# Side-chain replacements in a minibinder against a PTS EIIA type-4 domain

The target is a PTS EIIA type-4 domain-containing protein from Bacillota.

Target sequence: MSSVVLVAHGKLANEMKNSAEMIFGELSDFQTVEFLKEDGFDSLKEKLQQVLNQTDESVIILADLFGGTPFNASCGLAMEYPKKQIEVISGMSLPLVLETATVYTDREAKAVADYLQEIASDTVRTFVIEEDDEEEL

Starting binder sequence: DDDAGLTPKEKAQAEVNLALVLYDYEQFLERLAGMDSPQRARNIRNLIRIAEFFLRQPGNTPRARRGYRRMIRELEALQ

The predicted pose of the binder on its target:
């Protein structure tokens, strides 16, 4: 079992959870952390630490942007608390949050992170118009 | 040199990553006076390790590598 934390710029983490709940149902034990304009690397780490202190489980952190402050601050905590078993994945999207919701109760954070990374490329598809479908007589 | 063989997409991503990491570093410097000594030391160590992680990622341009190395040197001087 894993604890789940969503962290992102502005209100995105909270709104992502709200969107996921429209589809999956209640996710009351998913935690959200907001990186607001008054925040920096230091204060966001403190916000994240407060949430991480509420659980003894392994933790999967979904951050919105690779190399952004939510990702980097999460990585900072993972390095400071190696025994906490904190896993950080970037590129948070609605499909990744929904997949997390299907697996987090039965898997440790490392296994959740590995799964999400494995399936991530399948979450983005384009619509393709077939040339034969475009022909009309 | 090490820029050889990079696609335009890889070059663009390297510049975006550098800009994002340097943004955290610049914000850290602005907030440094408000940190106590243990907090400052932890955050300096973290930012060095984060810059080292990005330096090790594939697809960096020479400019991005120089940027991360400069950030590391400046942070080490603050220790």
């Amino acid at each position: 079992m894993s604890s789940v934390v969503l962290v992102a710029h502005g209100k995105l983490a909270n709104e992502m959870k709200n969107s996921a709940e429209m589809i999956f149902g209640e996710l009351s034990d998913f935690q959200t952390v907001e990186f607001l304009k008054e925040d920096g690397f230091d204060s966001l780490k403190e916000k994240l630490q407060q949430v991480l202190n509420q659980t003894d489980e392994s933790v999967i952190i979904l951050a919105d942007l690779f190399g952004g402050t939510p990702f980097n601050a999460s990585c900072g905590l993972a390095m400071e608390y190696p025994k906490k078993q904190i896993e950080v994945i970037s590129g948070m999207s609605l499909p990744l949050v929904l997949e997390t919701a299907t697996v987090y109760t039965d898997r440790e954070a490392k296994a959740v992170a590995d799964y999400l990374q494995e399936i991530a490329s399948d979450t983005v598809r384009t619509f393709v118009i077939e040339e034969d479908d475009e022909e009309e007589l | 040199d090490d820029d050889a063989g990079l696609t335009p997409k890889e070059k663009a991503q390297a510049e975006v990553n550098l800009a994002l990491v340097l943004y955290d570093y610049e914000q850290f410097l602005e907030r440094l006076a408000g940190m106590d000594s243990p907090q400052r030391a932890r955050n300096i160590r973290n930012l060095i390790r984060i810059a080292e992680f990005f330096l090790r990622q594939p697809g960096n341009t020479p400019r991005a590598r120089r940027g991360y190395r400069r950030m590391i040197r400046e942070l080490e001087a603050l220790q």

All structures and binding outcomes here are computed predictions, not measurements.

## Polar contacts and the Phe66 loop

Trial 1, D24T, replaces a first-helix aspartate that hydrogen-bonds to target Thr69 and Asn72. The variant's predicted affinity sinks far below the starting design's. No reliable binding pose emerges, perhaps because threonine lacks the reach and charge of a carboxylate.

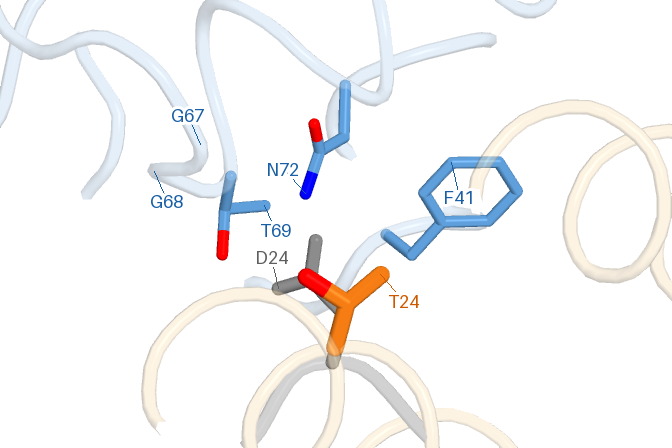
D24T overlaid on the earlier pose near target Thr69 and Asn72, with the old side chain gray, the new one orange and target residues blue. These views use one predicted model apiece and draw its polar contacts as dashes; some don't hold up in repeat predictions, and the text doesn't count them.

Trial 2 combines L20S, Q39K and N43Y. Binder Leu20 lies against target Leu65, Gly67 and Gly68; on the binder's second helix, Gln39 hydrogen-bonds to target Glu46, and Asn43 meets target Phe41 and Lys45. The modelled grip loosens sharply, and the pose becomes uncertain. Lost leucine packing or crowding by tyrosine could be responsible.

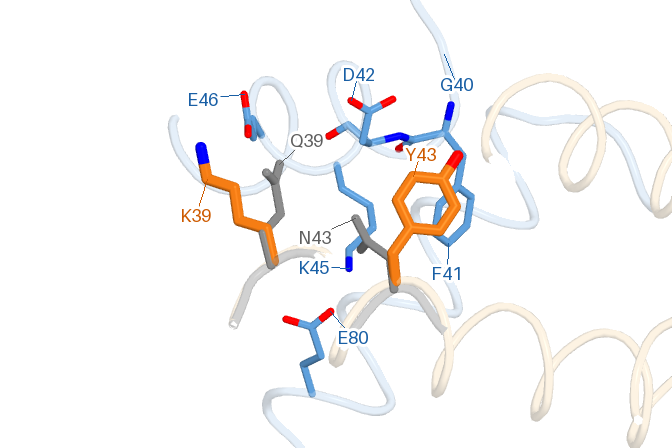
N43Y and Q39K overlaid on the earlier pose near target Phe41, Lys45 and Glu46.

Trial 3 pairs M35D, in a binder loop touching target Asp42, with F54W, where phenylalanine contacts target Phe66, Gly67 and Phe71. The change seems to hurt predicted binding badly. The binder cannot be placed confidently, so repulsion between the two aspartates is only a possible cause.

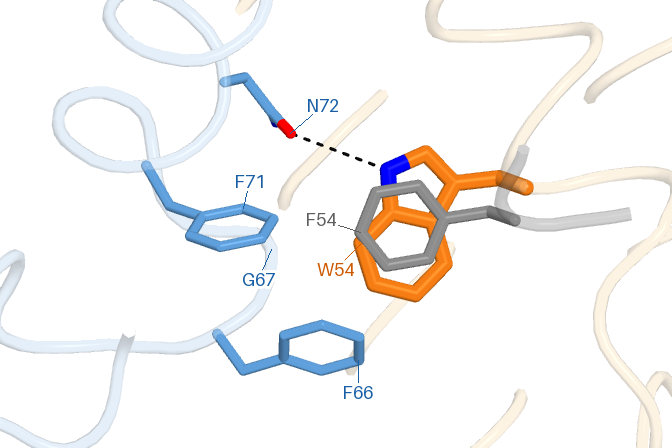
F54W beside target Phe66, Gly67, Phe71 and Asn72.

Trial 4 combines F54W with N17Q and N46S. Binder Asn17 touches target Phe66, while binder Asn46 contacts target Phe41 and Gly76 and hydrogen-bonds to Glu80. We expect binding on par with the starting design's. The new Gln17, Ser46 and Trp54 hydrogen-bond to the target's Gly67 backbone, Lys45 and Asn72, respectively, but contacts lost by binder Asn43 and Phe53 may offset this. Tryptophan appears tolerable in this setting, though none of these replacements is kept.

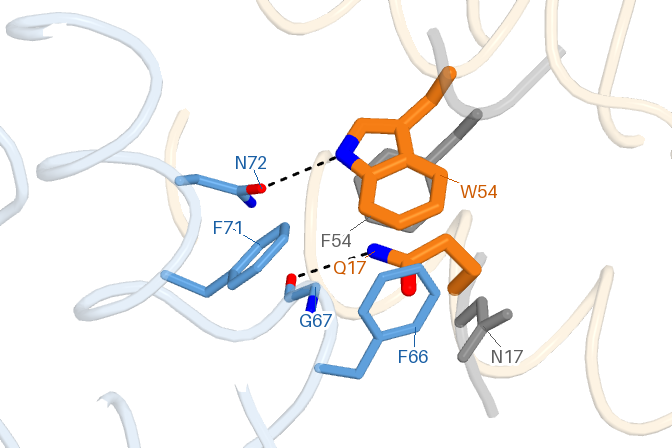
F54W and N17Q near target Phe66, Gly67 and Asn72.

## Charged residues around Phe41

Trial 5 makes N46D alone, at the asparagine facing target Phe41, Gly76 and Glu80. The bottom line is greatly improved predicted binding, and this becomes the best design so far. Aspartate keeps the packing and forms a salt bridge with target Lys45. Gaining that attraction with almost no change in shape probably outweighs the nearby negative charge of target Glu80.

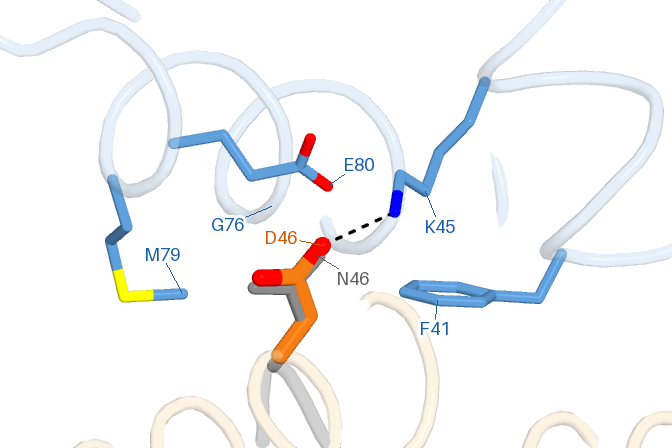
N46D among target Phe41, Lys45, Gly76 and Glu80.

Trial 6 adds K9A and Q39K. Binder Lys9 has no lasting target contact, and Gln39 now only grazes target Asp42 and Glu46. Predicted affinity rises above that of the best design so far, and both replacements are kept. Binder Lys39 forms a salt bridge with target Glu46, a plausible cause, although an indirect effect of Ala9 cannot be excluded.

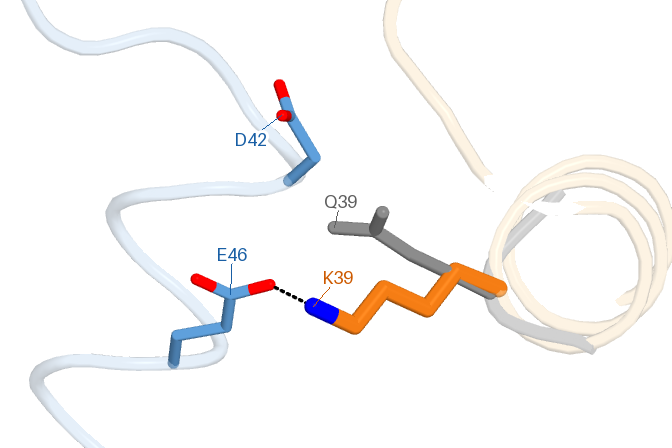
Q39K beside target Asp42 and Glu46.

Trial 7, N43D, replaces an asparagine that rests on target Phe41 and hydrogen-bonds to Lys45. The modelled grip neither tightens nor loosens, and the replacement is set aside. Aspartate pairs with target Lys45 but also sits near the target's Asp42 and Glu80, so attraction and repulsion may cancel.

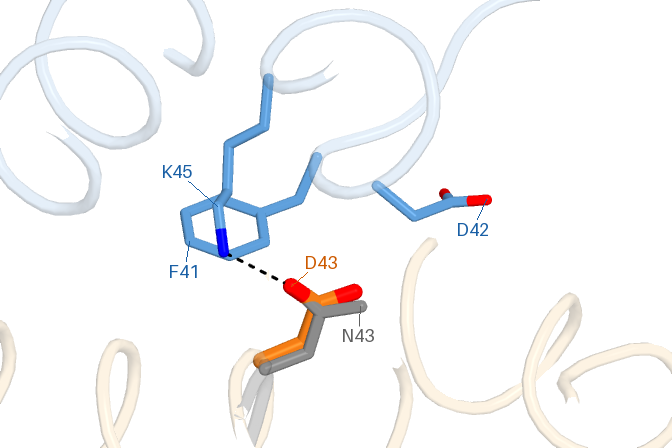
N43D beside target Phe41, Asp42 and Lys45.

Trial 8 pairs N17I, next to target Phe66, with R31K. Binder Arg31 forms a salt bridge with target Asp42, touches Gly40, and hydrogen-bonds to Ser43 and the Glu38 backbone. The change seems to do nothing for predicted binding and is not kept. Isoleucine still touches target Phe66, while lysine retains only the salt bridge, suggesting that charge matters most at binder position 31.

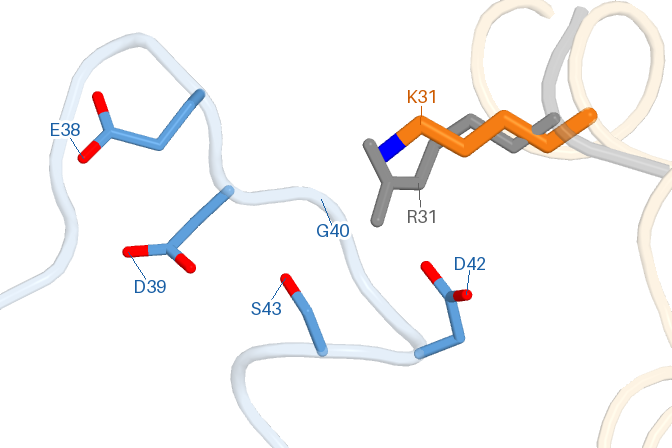
R31K near target Glu38, Asp42 and Ser43.

Trial 9 combines R31E, D46N and F53Y. Binder Arg31 and Asp46 pair with target Asp42 and Lys45, respectively, and binder Phe53 contacts target Phe66 and Phe71. We expect much weaker binding than for the best design so far. Both salt bridges disappear and tyrosine loses target Phe71, although binder Lys39 gains a bridge to target Asp42. Undoing N46D and placing glutamate by an acidic patch probably both contribute.

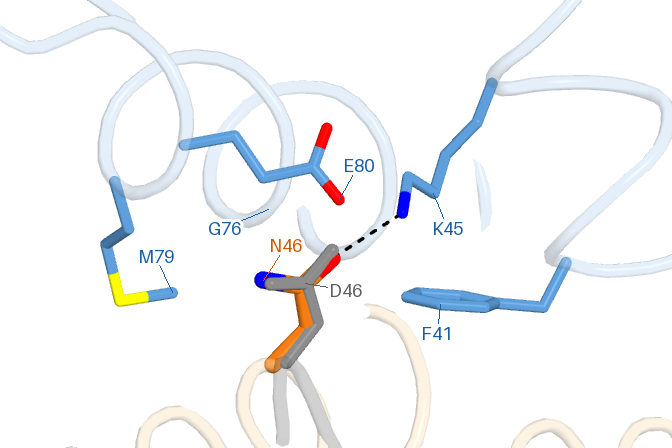
D46N among target Phe41, Lys45 and Glu80.

## The hydrophobic face and its border

Trial 10 pairs R49K, where arginine lies against target Met79, with F53I, at the ring touching target Phe66 and Phe71. The result is poorer predicted binding. Lysine keeps the methionine contact, but isoleucine leaves both target rings, and binder Phe54 also loses target Phe71. Reduced aromatic packing is the likelier cause.

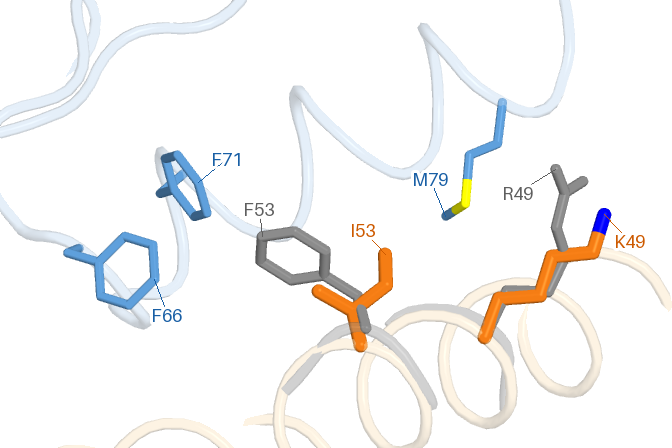
F53I and R49K near target Phe66, Phe71 and Met79.

Trial 11, D46E, lengthens the acid that pairs with target Lys45 and touches Phe41, Gly76 and Glu80. Predicted affinity falls far below that of the best design so far. Glutamate keeps the salt bridge but trades target Phe41 for Met79. Charge alone is apparently insufficient, and the longer acid may fit poorly beside target Glu80.

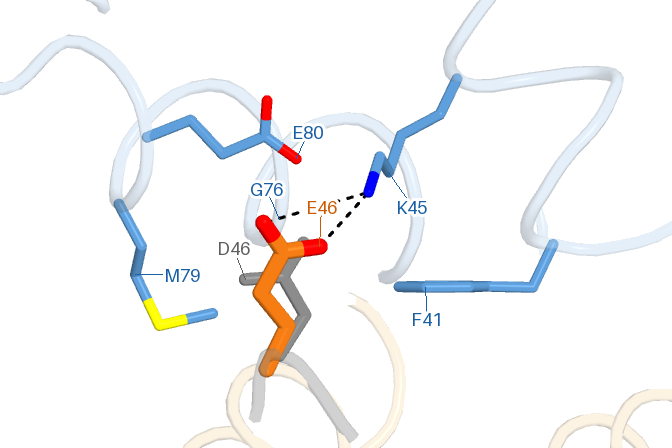
D46E among target Phe41, Lys45, Met79 and Glu80.

Trial 12 combines L47A and I50N. Both original residues contact target Phe41, and the isoleucine also meets target Asn72 and Met79. The computed grip loosens greatly, leaving no dependable pose. Shrinking one side chain and making the other polar probably strips hydrophobic cover from the target's ring.

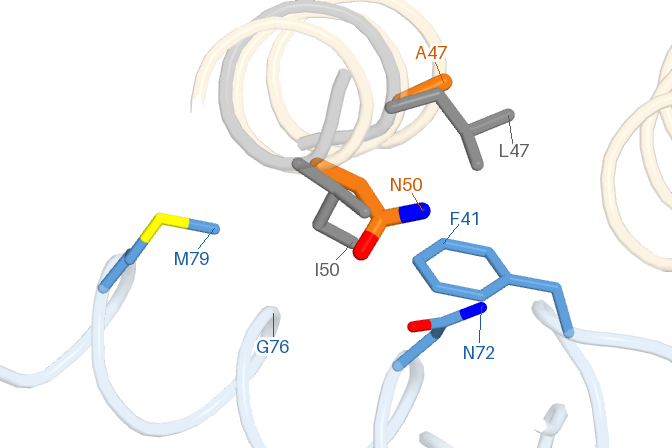
I50N and L47A overlaid on the earlier pose near target Phe41, Asn72 and Met79.

Trial 13 isolates N17I, at the asparagine touching target Phe66. The change seems to make no difference to predicted binding and is not kept. Isoleucine makes the same contact, suggesting that this position accepts polar and nonpolar side chains.

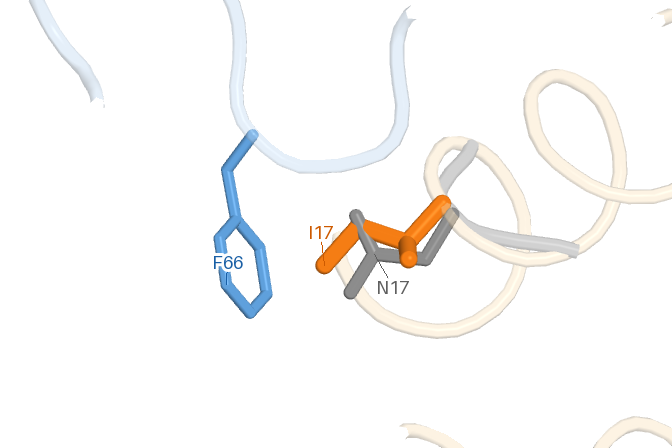
N17I beside target Phe66.

## The acidic patch and neighboring surfaces

Trial 14 combines R31A, L47F and F54M. The binder's arginine pairs with target Asp42, its leucine touches target Phe41, and its phenylalanine meets target Phe66, Gly67 and Phe71. We expect weaker binding than for the best design so far. Alanine loses the salt bridge and methionine keeps only target Phe66, while binder Phe47 still contacts target Phe41. Either loss could explain the decline.

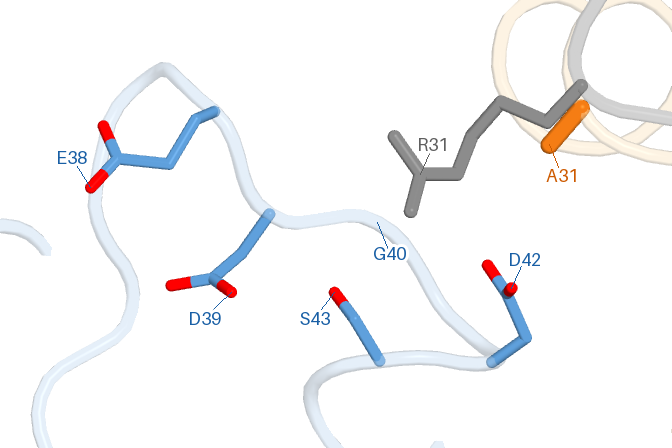
R31A near target Glu38, Asp42 and Ser43.

Trial 15 pairs R42K, where arginine only brushes target Glu80, with D46L, at the aspartate bridging to target Lys45. On balance, predicted binding is unaffected, and neither is kept. Binder Lys42 forms a salt bridge with target Glu80, while leucine leaves target Phe41 and lies against Lys45, Gly76, Met79 and Glu80. These contacts, with relief of like-charge repulsion, may compensate for the lost bridge.

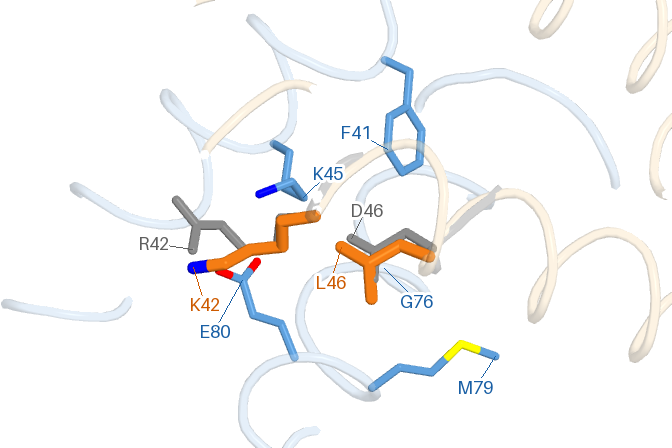
D46L and R42K near target Lys45, Met79 and Glu80.

Trial 16 combines N17I, Y25V and N43D. Binder Asn17 touches target Phe66, binder Tyr25 has no persistent target contact, and binder Asn43 meets target Phe41 and Lys45. Predicted affinity climbs above that of the best design so far, and all three are kept. Aspartate pairs with target Lys45, while Val25 stays off the target. Elsewhere, binder Val21 reaches target Gly67, and binder Asp24 and Phe28 reach target Phe41. Because N17I and N43D are each neutral alone, the gain may reflect an indirect effect of Y25V or the combination.

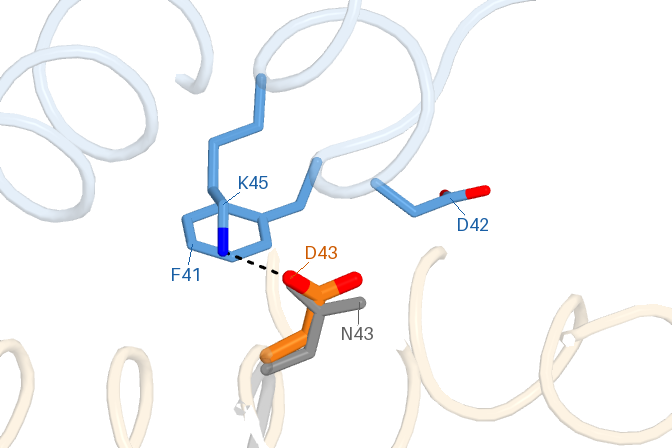
N43D with target Phe41, Asp42 and Lys45.

Trial 17, R31Y, replaces the arginine that lies along the target's Glu38–Gly40 loop and bonds to its Asp42 and Ser43. The modelled grip loosens severely, and no trustworthy pose remains. A bulky, neutral ring probably cannot stand in for a flexible positive side chain at this acidic patch.

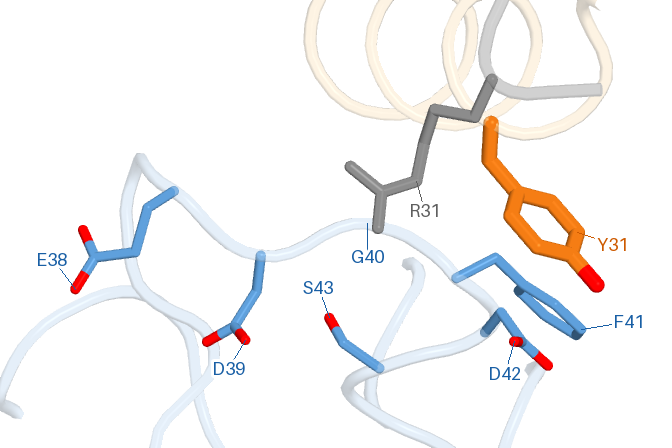
R31Y near target Glu38, Asp39, Asp42 and Ser43.

## The whole interface

The best design overall comes from trial 16 and carries K9A, N17I, Y25V, Q39K, N43D and N46D. It has a confidently modelled interface and is predicted to bind far better than the starting design.

Final binder sequence: DDDAGLTPAEKAQAEVILALVLYDVEQFLERLAGMDSPKRARDIRDLIRIAEFFLRQPGNTPRARRGYRRMIRELEALQ

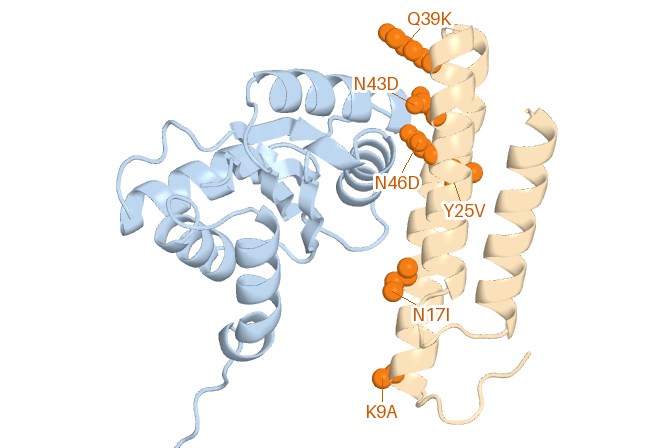
The final complex, with the target pale blue, the binder pale orange and side chains that differ from the start as orange spheres.

The predictions favor a hydrophobic center, with binder Leu47 and Ile50 over target Phe41, binder Phe53 and Phe54 against target Phe66 and Phe71, and binder Leu20 on the target loop around Gly67. Variants that shrink these residues or remove their rings fare worse, although each carries more than one replacement.

Around that center, they favor binder Asp24 for target Thr69 and Asn72, arginine or lysine at binder position 31 for target Asp42, and probably binder Lys39 for target Glu46. Aspartate at binder position 46, facing target Lys45, gives the clearest single gain, though leucine is tolerated alongside R42K. Binder position 43 accepts asparagine or aspartate, and position 17 is permissive. The predictions argue against threonine at binder position 24, glutamate at 46, and loss of the positive charge at 31.